A tyrosine at the end of a helix, flanked by an aspartate and a mostly nonpolar loop, marks the binding site on this target, an HTH marR-type domain-containing protein from Cellvibrionales.

Target sequence: MARTNKRAKDNITEEAFQKLLDSPPPASLLPLTLNAFYWVDDSLQNLLKKNGWPNITRLQSQVLTCIDYGLIRTADIARHGGVSRQVVNRSVNELVNLGFLELTPDPDDKRAKVIEPTEEGKRIVLCALESLNEIEKVLAERIGADKLKLLRDILEMPRGAPLE

Starting minibinder, 88 residues: SSRKVFHLFAKIARELWDDPDLTVEEIEEKFLDFVEEVLGDLEEEDAEAALKLAEKELAKVKEKDPSNRFLWIPALRRVRNFYIAAKL

Predicted structure:
Amino acid sequence: MARTNKRAKDNITEEAFQKLLDSPPPASLLPLTLNAFYWVDDSLQNLLKKNGWPNITRLQSQVLTCIDYGLIRTADIARHGGVSRQVVNRSVNELVNLGFLELTPDPDDKRAKVIEPTEEGKRIVLCALESLNEIEKVLAERIGADKLKLLRDILEMPRGAPLE
Amino acid sequence: SSRKVFHLFAKIARELWDDPDLTVEEIEEKFLDFVEEVLGDLEEEDAEAALKLAEKELAKVKEKDPSNRFLWIPALRRVRNFYIAAKL
Repeated sequence: MARTNKRAKDNITEEAFQKLLDSPPPASLLPLTLNAFYWVDDSLQNLLKKNGWPNITRLQSQVLTCIDYGLIRTADIARHGGVSRQVVNRSVNELVNLGFLELTPDPDDKRAKVIEPTEEGKRIVLCALESLNEIEKVLAERIGADKLKLLRDILEMPRGAPLE
Repeated sequence: SSRKVFHLFAKIARELWDDPDLTVEEIEEKFLDFVEEVLGDLEEEDAEAALKLAEKELAKVKEKDPSNRFLWIPALRRVRNFYIAAKL
């Protein structure tokens, strides 16, 4: 009973998620952006695995993206990345254990630490960037380069502060 | 050095993330300062390529919206990533 219920529940969840991926408008913007992120991230993980890298979690991928954009303090990642400081610390420690990151004393605050990529961390980041370029090339072939450019331009427009 | 380039990138990016009052002139000056640091730490052929990349990135930001601080971070990143690749 419990095993059957878990299997059935997992199947229902997967089917609902697949329909969200395949649904045409008027799906709300929130699931549309989630679907796009999942598709890009799944594609990235597949290409990283193909190149011999370990799979990383979606949260680890988001933390690495923040670091890649210059957020090298856990407080800054939490503030700008929308995740709790505890979650950021755990993900950073996991990435340190994988050999991609290291923590060093903050020269501006001896009680704090900054996050730096290791040599292997730099290599996975460069591989990820090459993979993302390939992903976007393939997407442009599938949906049209003009449409992808328009989507990028729209996403780059300033949105102002989140609604209060 | 490689550490200096990484830390200068992170310093400028933090300012772009945190300071909504930066002027376009201040941001462009920071971008050009970063580019000079990168060029000074690369061999001539790589420095020439990095300069062309930086000029292309600067032109793209200026054409789209140089007052949007968040367009500058990807521009800095591309120059930094070229530097990282050249040093690996």

All structures and mutation effects here are inferred from computational predictions, not measured.

At the start, binder helix 1 lies along target loop G70 to R73 and reaches E116, while binder helix 4 meets target D68, Y69 and L126. Each design mutates the reference, meaning the best binder so far, and is compared with it.

Problem: How does the starting binder respond to W17->I with R80->N?

Solution: The design ranks better and becomes the reference. I17 keeps tryptophan's contacts with target L71 and H80 but loses its hydrogen bond to the Y69 backbone. N80 gives up a salt bridge and a hydrogen bond to target D68. New contacts elsewhere, including binder F9 against target D68, may compensate, but neither mutation can be credited alone.

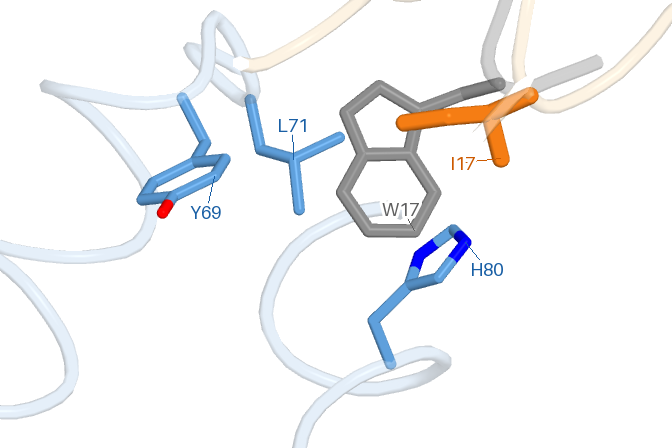
W17->I beside target Y69, L71 and H80, with the old side chain gray, the new one orange and target residues blue. In every panel, a dashed line is a polar contact in that particular model; the description keeps to bonds found in a majority of the models.

Problem: What follows from A10->G in helix 1 with I73->L in helix 4?

Solution: The pair is predicted to impair binding. Without alanine's methyl group, position 10 only grazes target G70 and I72, whereas L73 still meets target Y69. Glycine, which also tends to destabilize helices, is the likelier cause, though it is not tested alone.

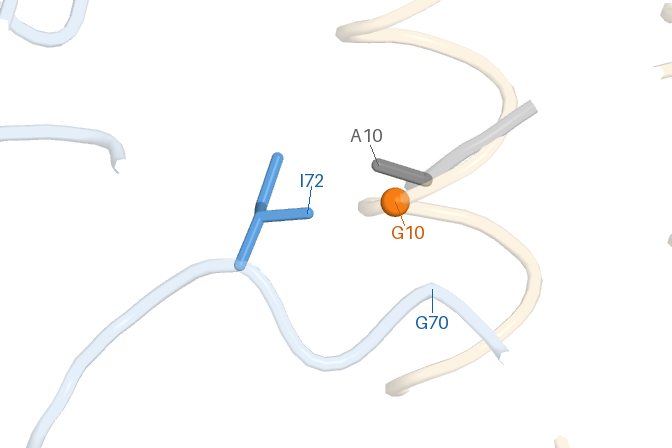
A10->G beside target G70 and I72.

Problem: What does L88->A do at the binder's C-terminus?

Solution: It comes out far behind in the prediction. Leucine rests against target E119, K122 and R123, while alanine merely brushes L126. The nonpolar stems of those charged residues probably offer a surface that alanine is too short to cover.

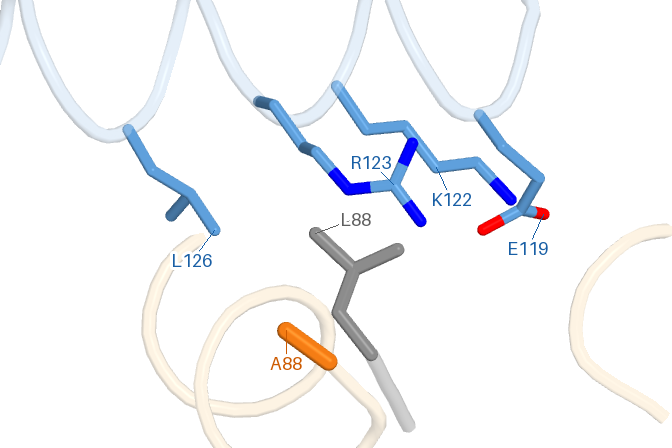
L88->A with target E119, K122, R123 and L126.

Problem: How does I17->Y in helix 1 fare?

Solution: It is predicted to improve binding and is carried forward. Tyrosine touches target L71 and H80, as isoleucine does, and binder D18 regains a hydrogen bond to target H80. An aromatic ring may fit this leucine and histidine pair more closely.

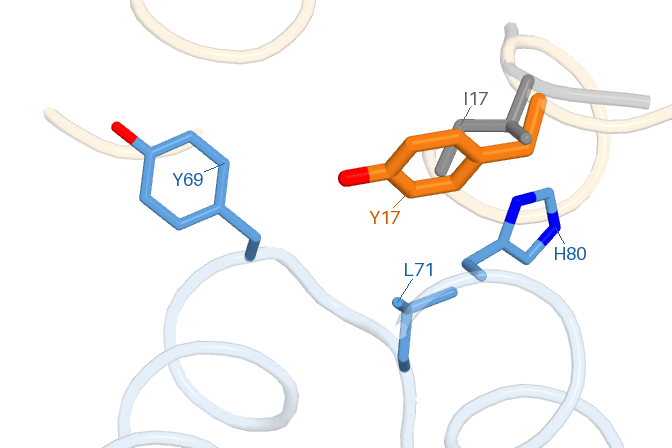
I17->Y near target Y69, L71 and H80.

Problem: What is the effect of R77->Y in helix 4?

Solution: The design ranks far worse. Arginine lies against target D68 and Y69 and forms a salt bridge with D68. Tyrosine retains only the Y69 contact, suggesting that the pairing with aspartate matters.

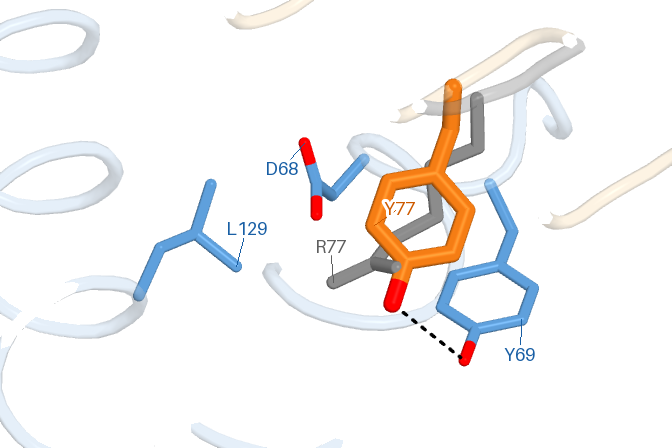
R77->Y with target D68, Y69 and L129.

Problem: Where does P74->Q, also in helix 4, rank?

Solution: It comes out ahead in the prediction and joins the reference. Proline hardly reaches target Y69, whereas glutamine leans on it and makes a hydrogen bond. Binder F70 and Y17 also gain contacts with that tyrosine. Fuller enclosure of Y69 plausibly explains the gain, and removing proline may steady the helix.

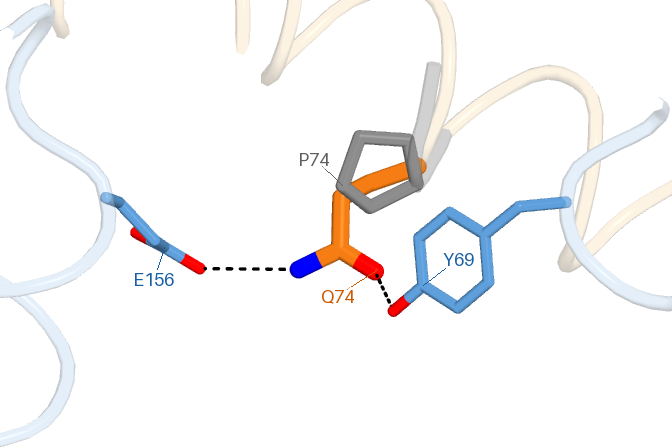
P74->Q with target Y69 and E156.

Problem: What happens with F6->W in helix 1?

Solution: The design ranks about the same, so F6 stays. Tryptophan keeps the contacts with target I72, E116 and P117, adding I67 and a hydrogen bond to the I115 backbone. Losses elsewhere, including binder Y17's hydrogen bond, may offset these additions.

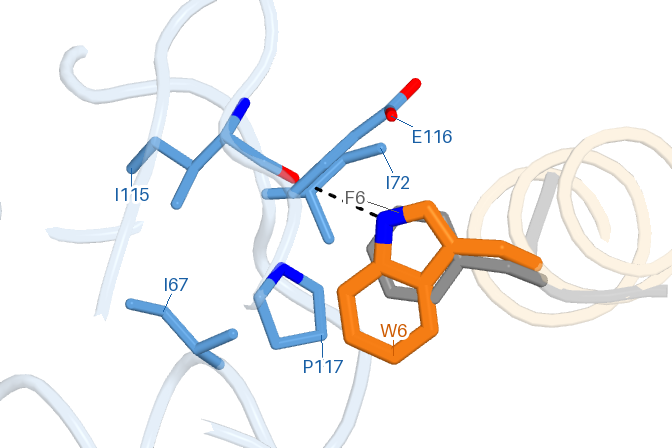
F6->W among target I67, I72, I115, E116 and P117.

Problem: How does L88->R compare with the reference?

Solution: It is predicted to be harmful. Leucine's contacts with target K122 and R123 give way to a glancing touch on L126. Arginine has ample length, but its charge probably suits these positive neighbors poorly.

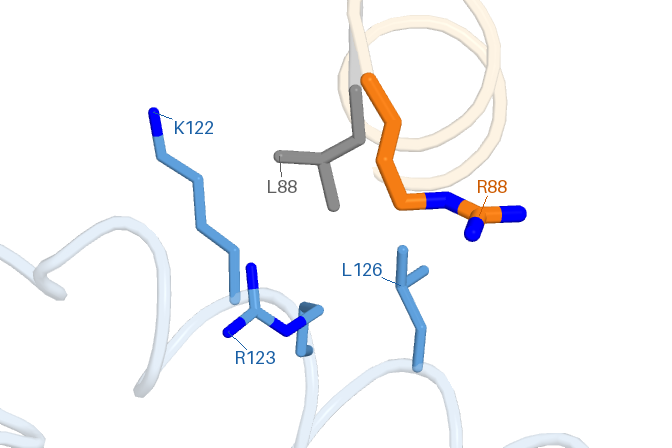
L88->R near target K122, R123 and L126.

Problem: What comes of A10->M?

Solution: It is predicted to impair binding severely. Methionine adds target G70 to the existing I72 contact, but binder F9 loses target D68 and Y69, and binder R3 loses its salt bridge to target E102. The longer side chain may wedge helix 1 away from the surface.

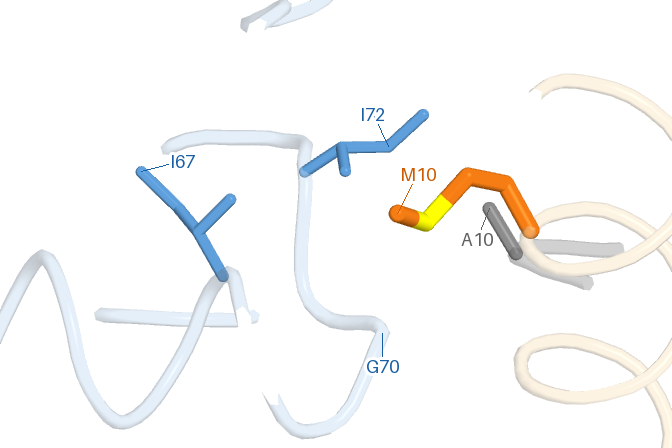
A10->M beside target I67, G70 and I72.

Problem: How do R77->Q and I84->R fare together in helix 4?

Solution: The design ranks worse. Q77 still touches target D68 and Y69, but a hydrogen bond replaces the salt bridge. R84 forms its own bridge to target D68 while staying against K122 and L126. Relocating the charge seems an inadequate substitute, although either mutation could be responsible.

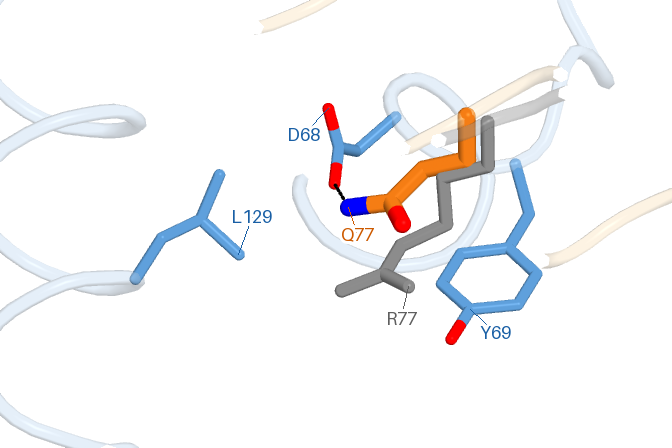
R77->Q with target D68, Y69 and L129.

Problem: What results from R3->L with A10->N in helix 1?

Solution: The pair falls behind in the prediction. Leucine cannot make arginine's salt bridges to target E102 and E116. Asparagine keeps the contact with target I72 but brings a polar group to a nonpolar partner. Either change could be costly.

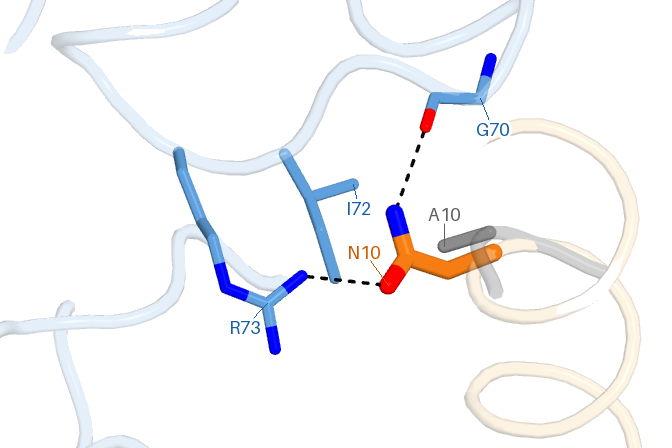
A10->N beside target G70, I72 and R73.

Problem: What does R77->K do?

Solution: It is predicted to be harmless, with no gain, and the reference keeps arginine. Lysine preserves the contacts with target D68 and Y69, salt bridge included, supporting the inference that positive charge is what counts here.

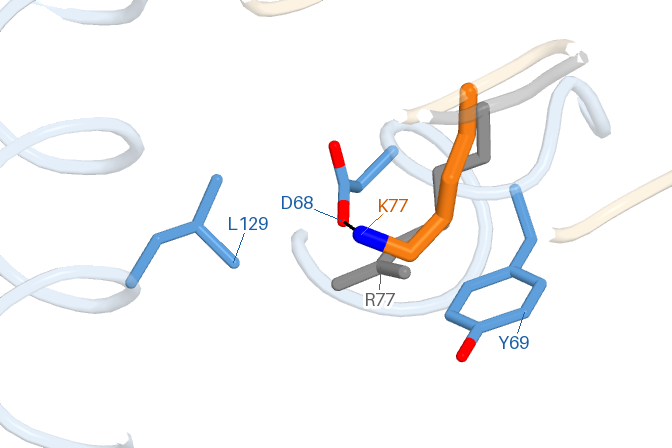
R77->K with target D68, Y69 and L129.

Problem: How does L71->F in binder helix 4 fare?

Solution: It ranks about level and is not kept. Either side chain lies against target E156. Binder K64 loses its salt bridge to target D153, and binder N68 and F70 lose contacts with target E156, without evident cost.

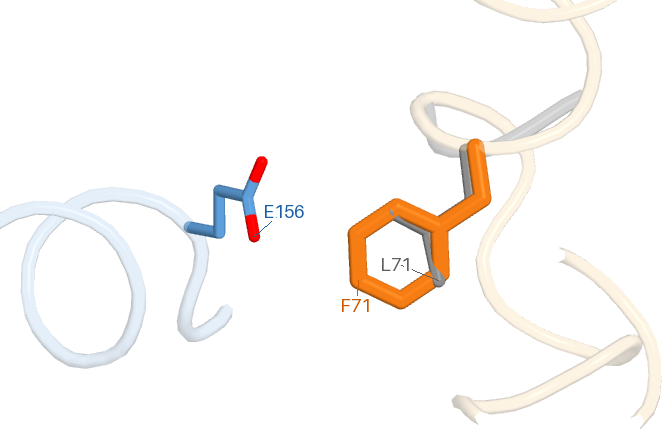
Binder L71->F next to target E156.

Problem: What is the effect of F6->Y?

Solution: The prediction is essentially unchanged, and F6 remains. Tyrosine holds the contacts with target I72, E116 and P117 and adds a hydrogen bond to the I115 backbone. As with tryptophan, the ring seems to matter more than the extra bond.

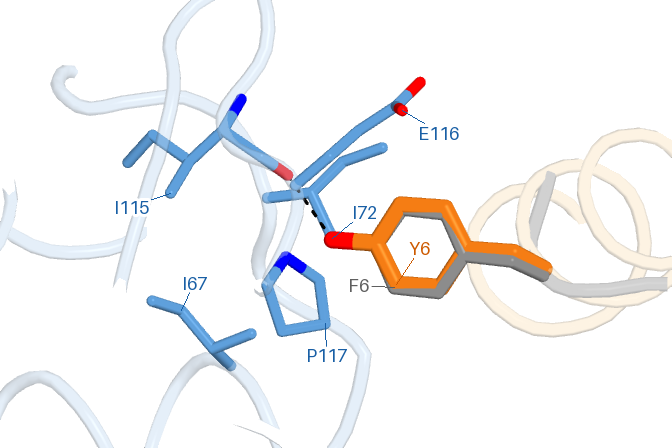
F6->Y among target I67, I72, I115, E116 and P117.

Problem: What happens when K64->R in helix 3 accompanies R77->Y?

Solution: The design ranks far worse. In the reference, K64 forms salt bridges with target D153 and E156, and R77 with target D68. The mutant cannot be placed reliably on the target, so its contacts are unknown. R77->Y alone is already very costly, leaving the role of K64->R unclear.

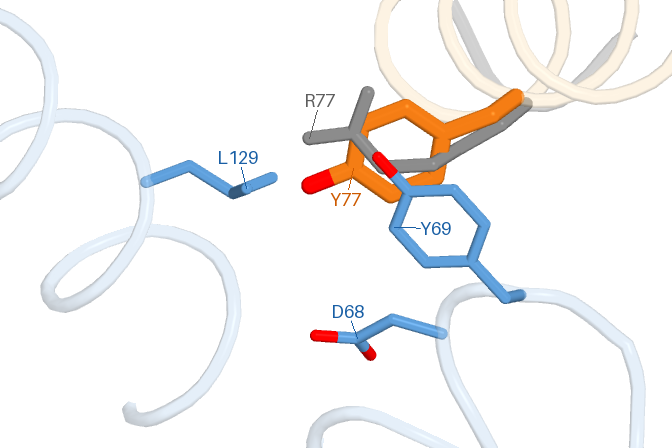
R77->Y with target D68, Y69 and L129.

Problem: Where does F6->V with F70->N rank?

Solution: It comes out far behind in the prediction. Valine loses the ring's hold on target I72, E116 and P117, and nearby binder R3, H7 and F9 shed contacts too. In helix 4, N70 trades contact with target Y69 and E156 for a hydrogen bond to the E156 backbone. Either missing ring could explain the drop.

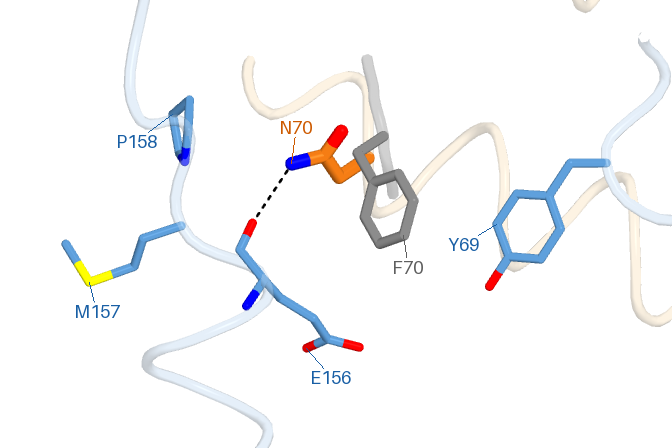
F70->N near target Y69, E156, M157 and P158.

Problem: How does the binder respond to I73->W?

Solution: The mutation is predicted to impair binding. Tryptophan stays against target Y69 and adds a hydrogen bond to its backbone, but binder Y17 and F70 lose their contacts with that residue. The bulky ring may crowd them out.

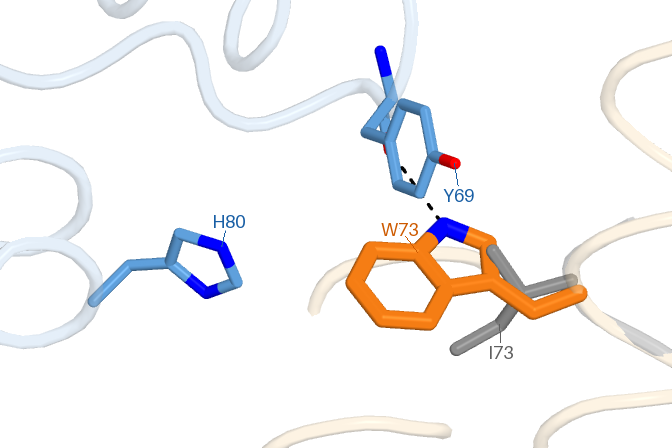
I73->W with target Y69 and H80.

Problem: What does R78->Q in helix 4 change?

Solution: It is predicted to be neutral and is not adopted. Neither side chain makes a lasting contact with the target, which probably explains the indifference.

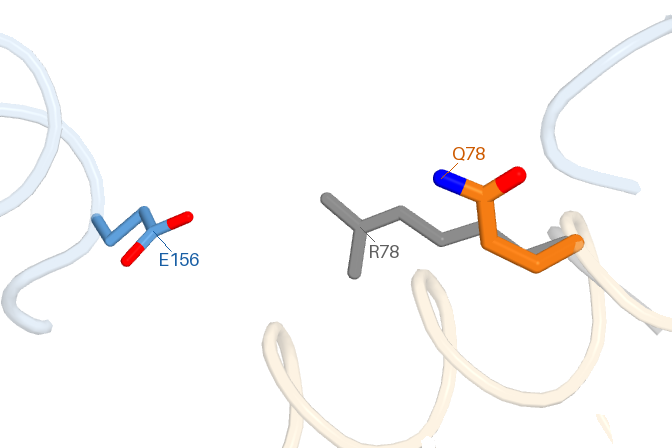
R78->Q shown with target E156.

The best design overall is the reference established by P74->Q. It carries W17->Y, P74->Q and R80->N, ranks far better than the start, and has a confidently predicted interface.

Final sequence: SSRKVFHLFAKIARELYDDPDLTVEEIEEKFLDFVEEVLGDLEEEDAEAALKLAEKELAKVKEKDPSNRFLWIQALRRVNNFYIAAKL

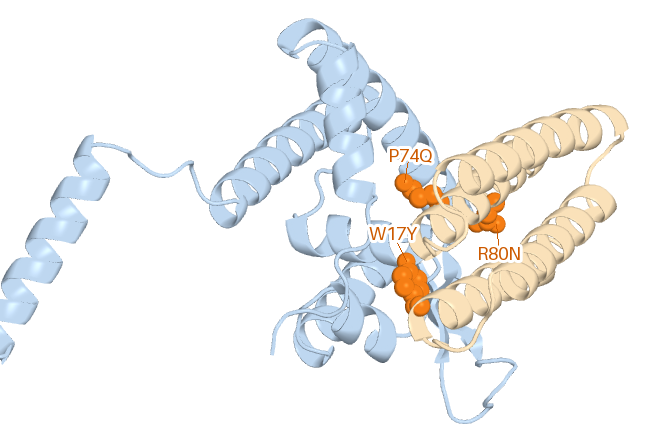
The final complex, with the target pale blue, the binder pale orange and side chains that differ from the start as orange spheres.

The predictions favor a binder that surrounds target Y69, using Y17, F70, I73 and Q74, and offers target D68 an arginine or lysine from position 77. Along helix 1, they favor an aromatic ring at 6 against target I72 and P117, a small alanine at 10, and tyrosine over isoleucine at 17 against target L71 and H80. Binder R3 may help by pairing with target E102 and E116, though, like F70, it is never changed alone. At 88, leucine is preferred against the stems of target K122 and R123.

The predictions disfavor added bulk at binder positions 10 and 73, an uncharged residue at 77, and a short or positive side chain at 88. They also give little reward for a new hydrogen bond that comes at the expense of neighboring contacts.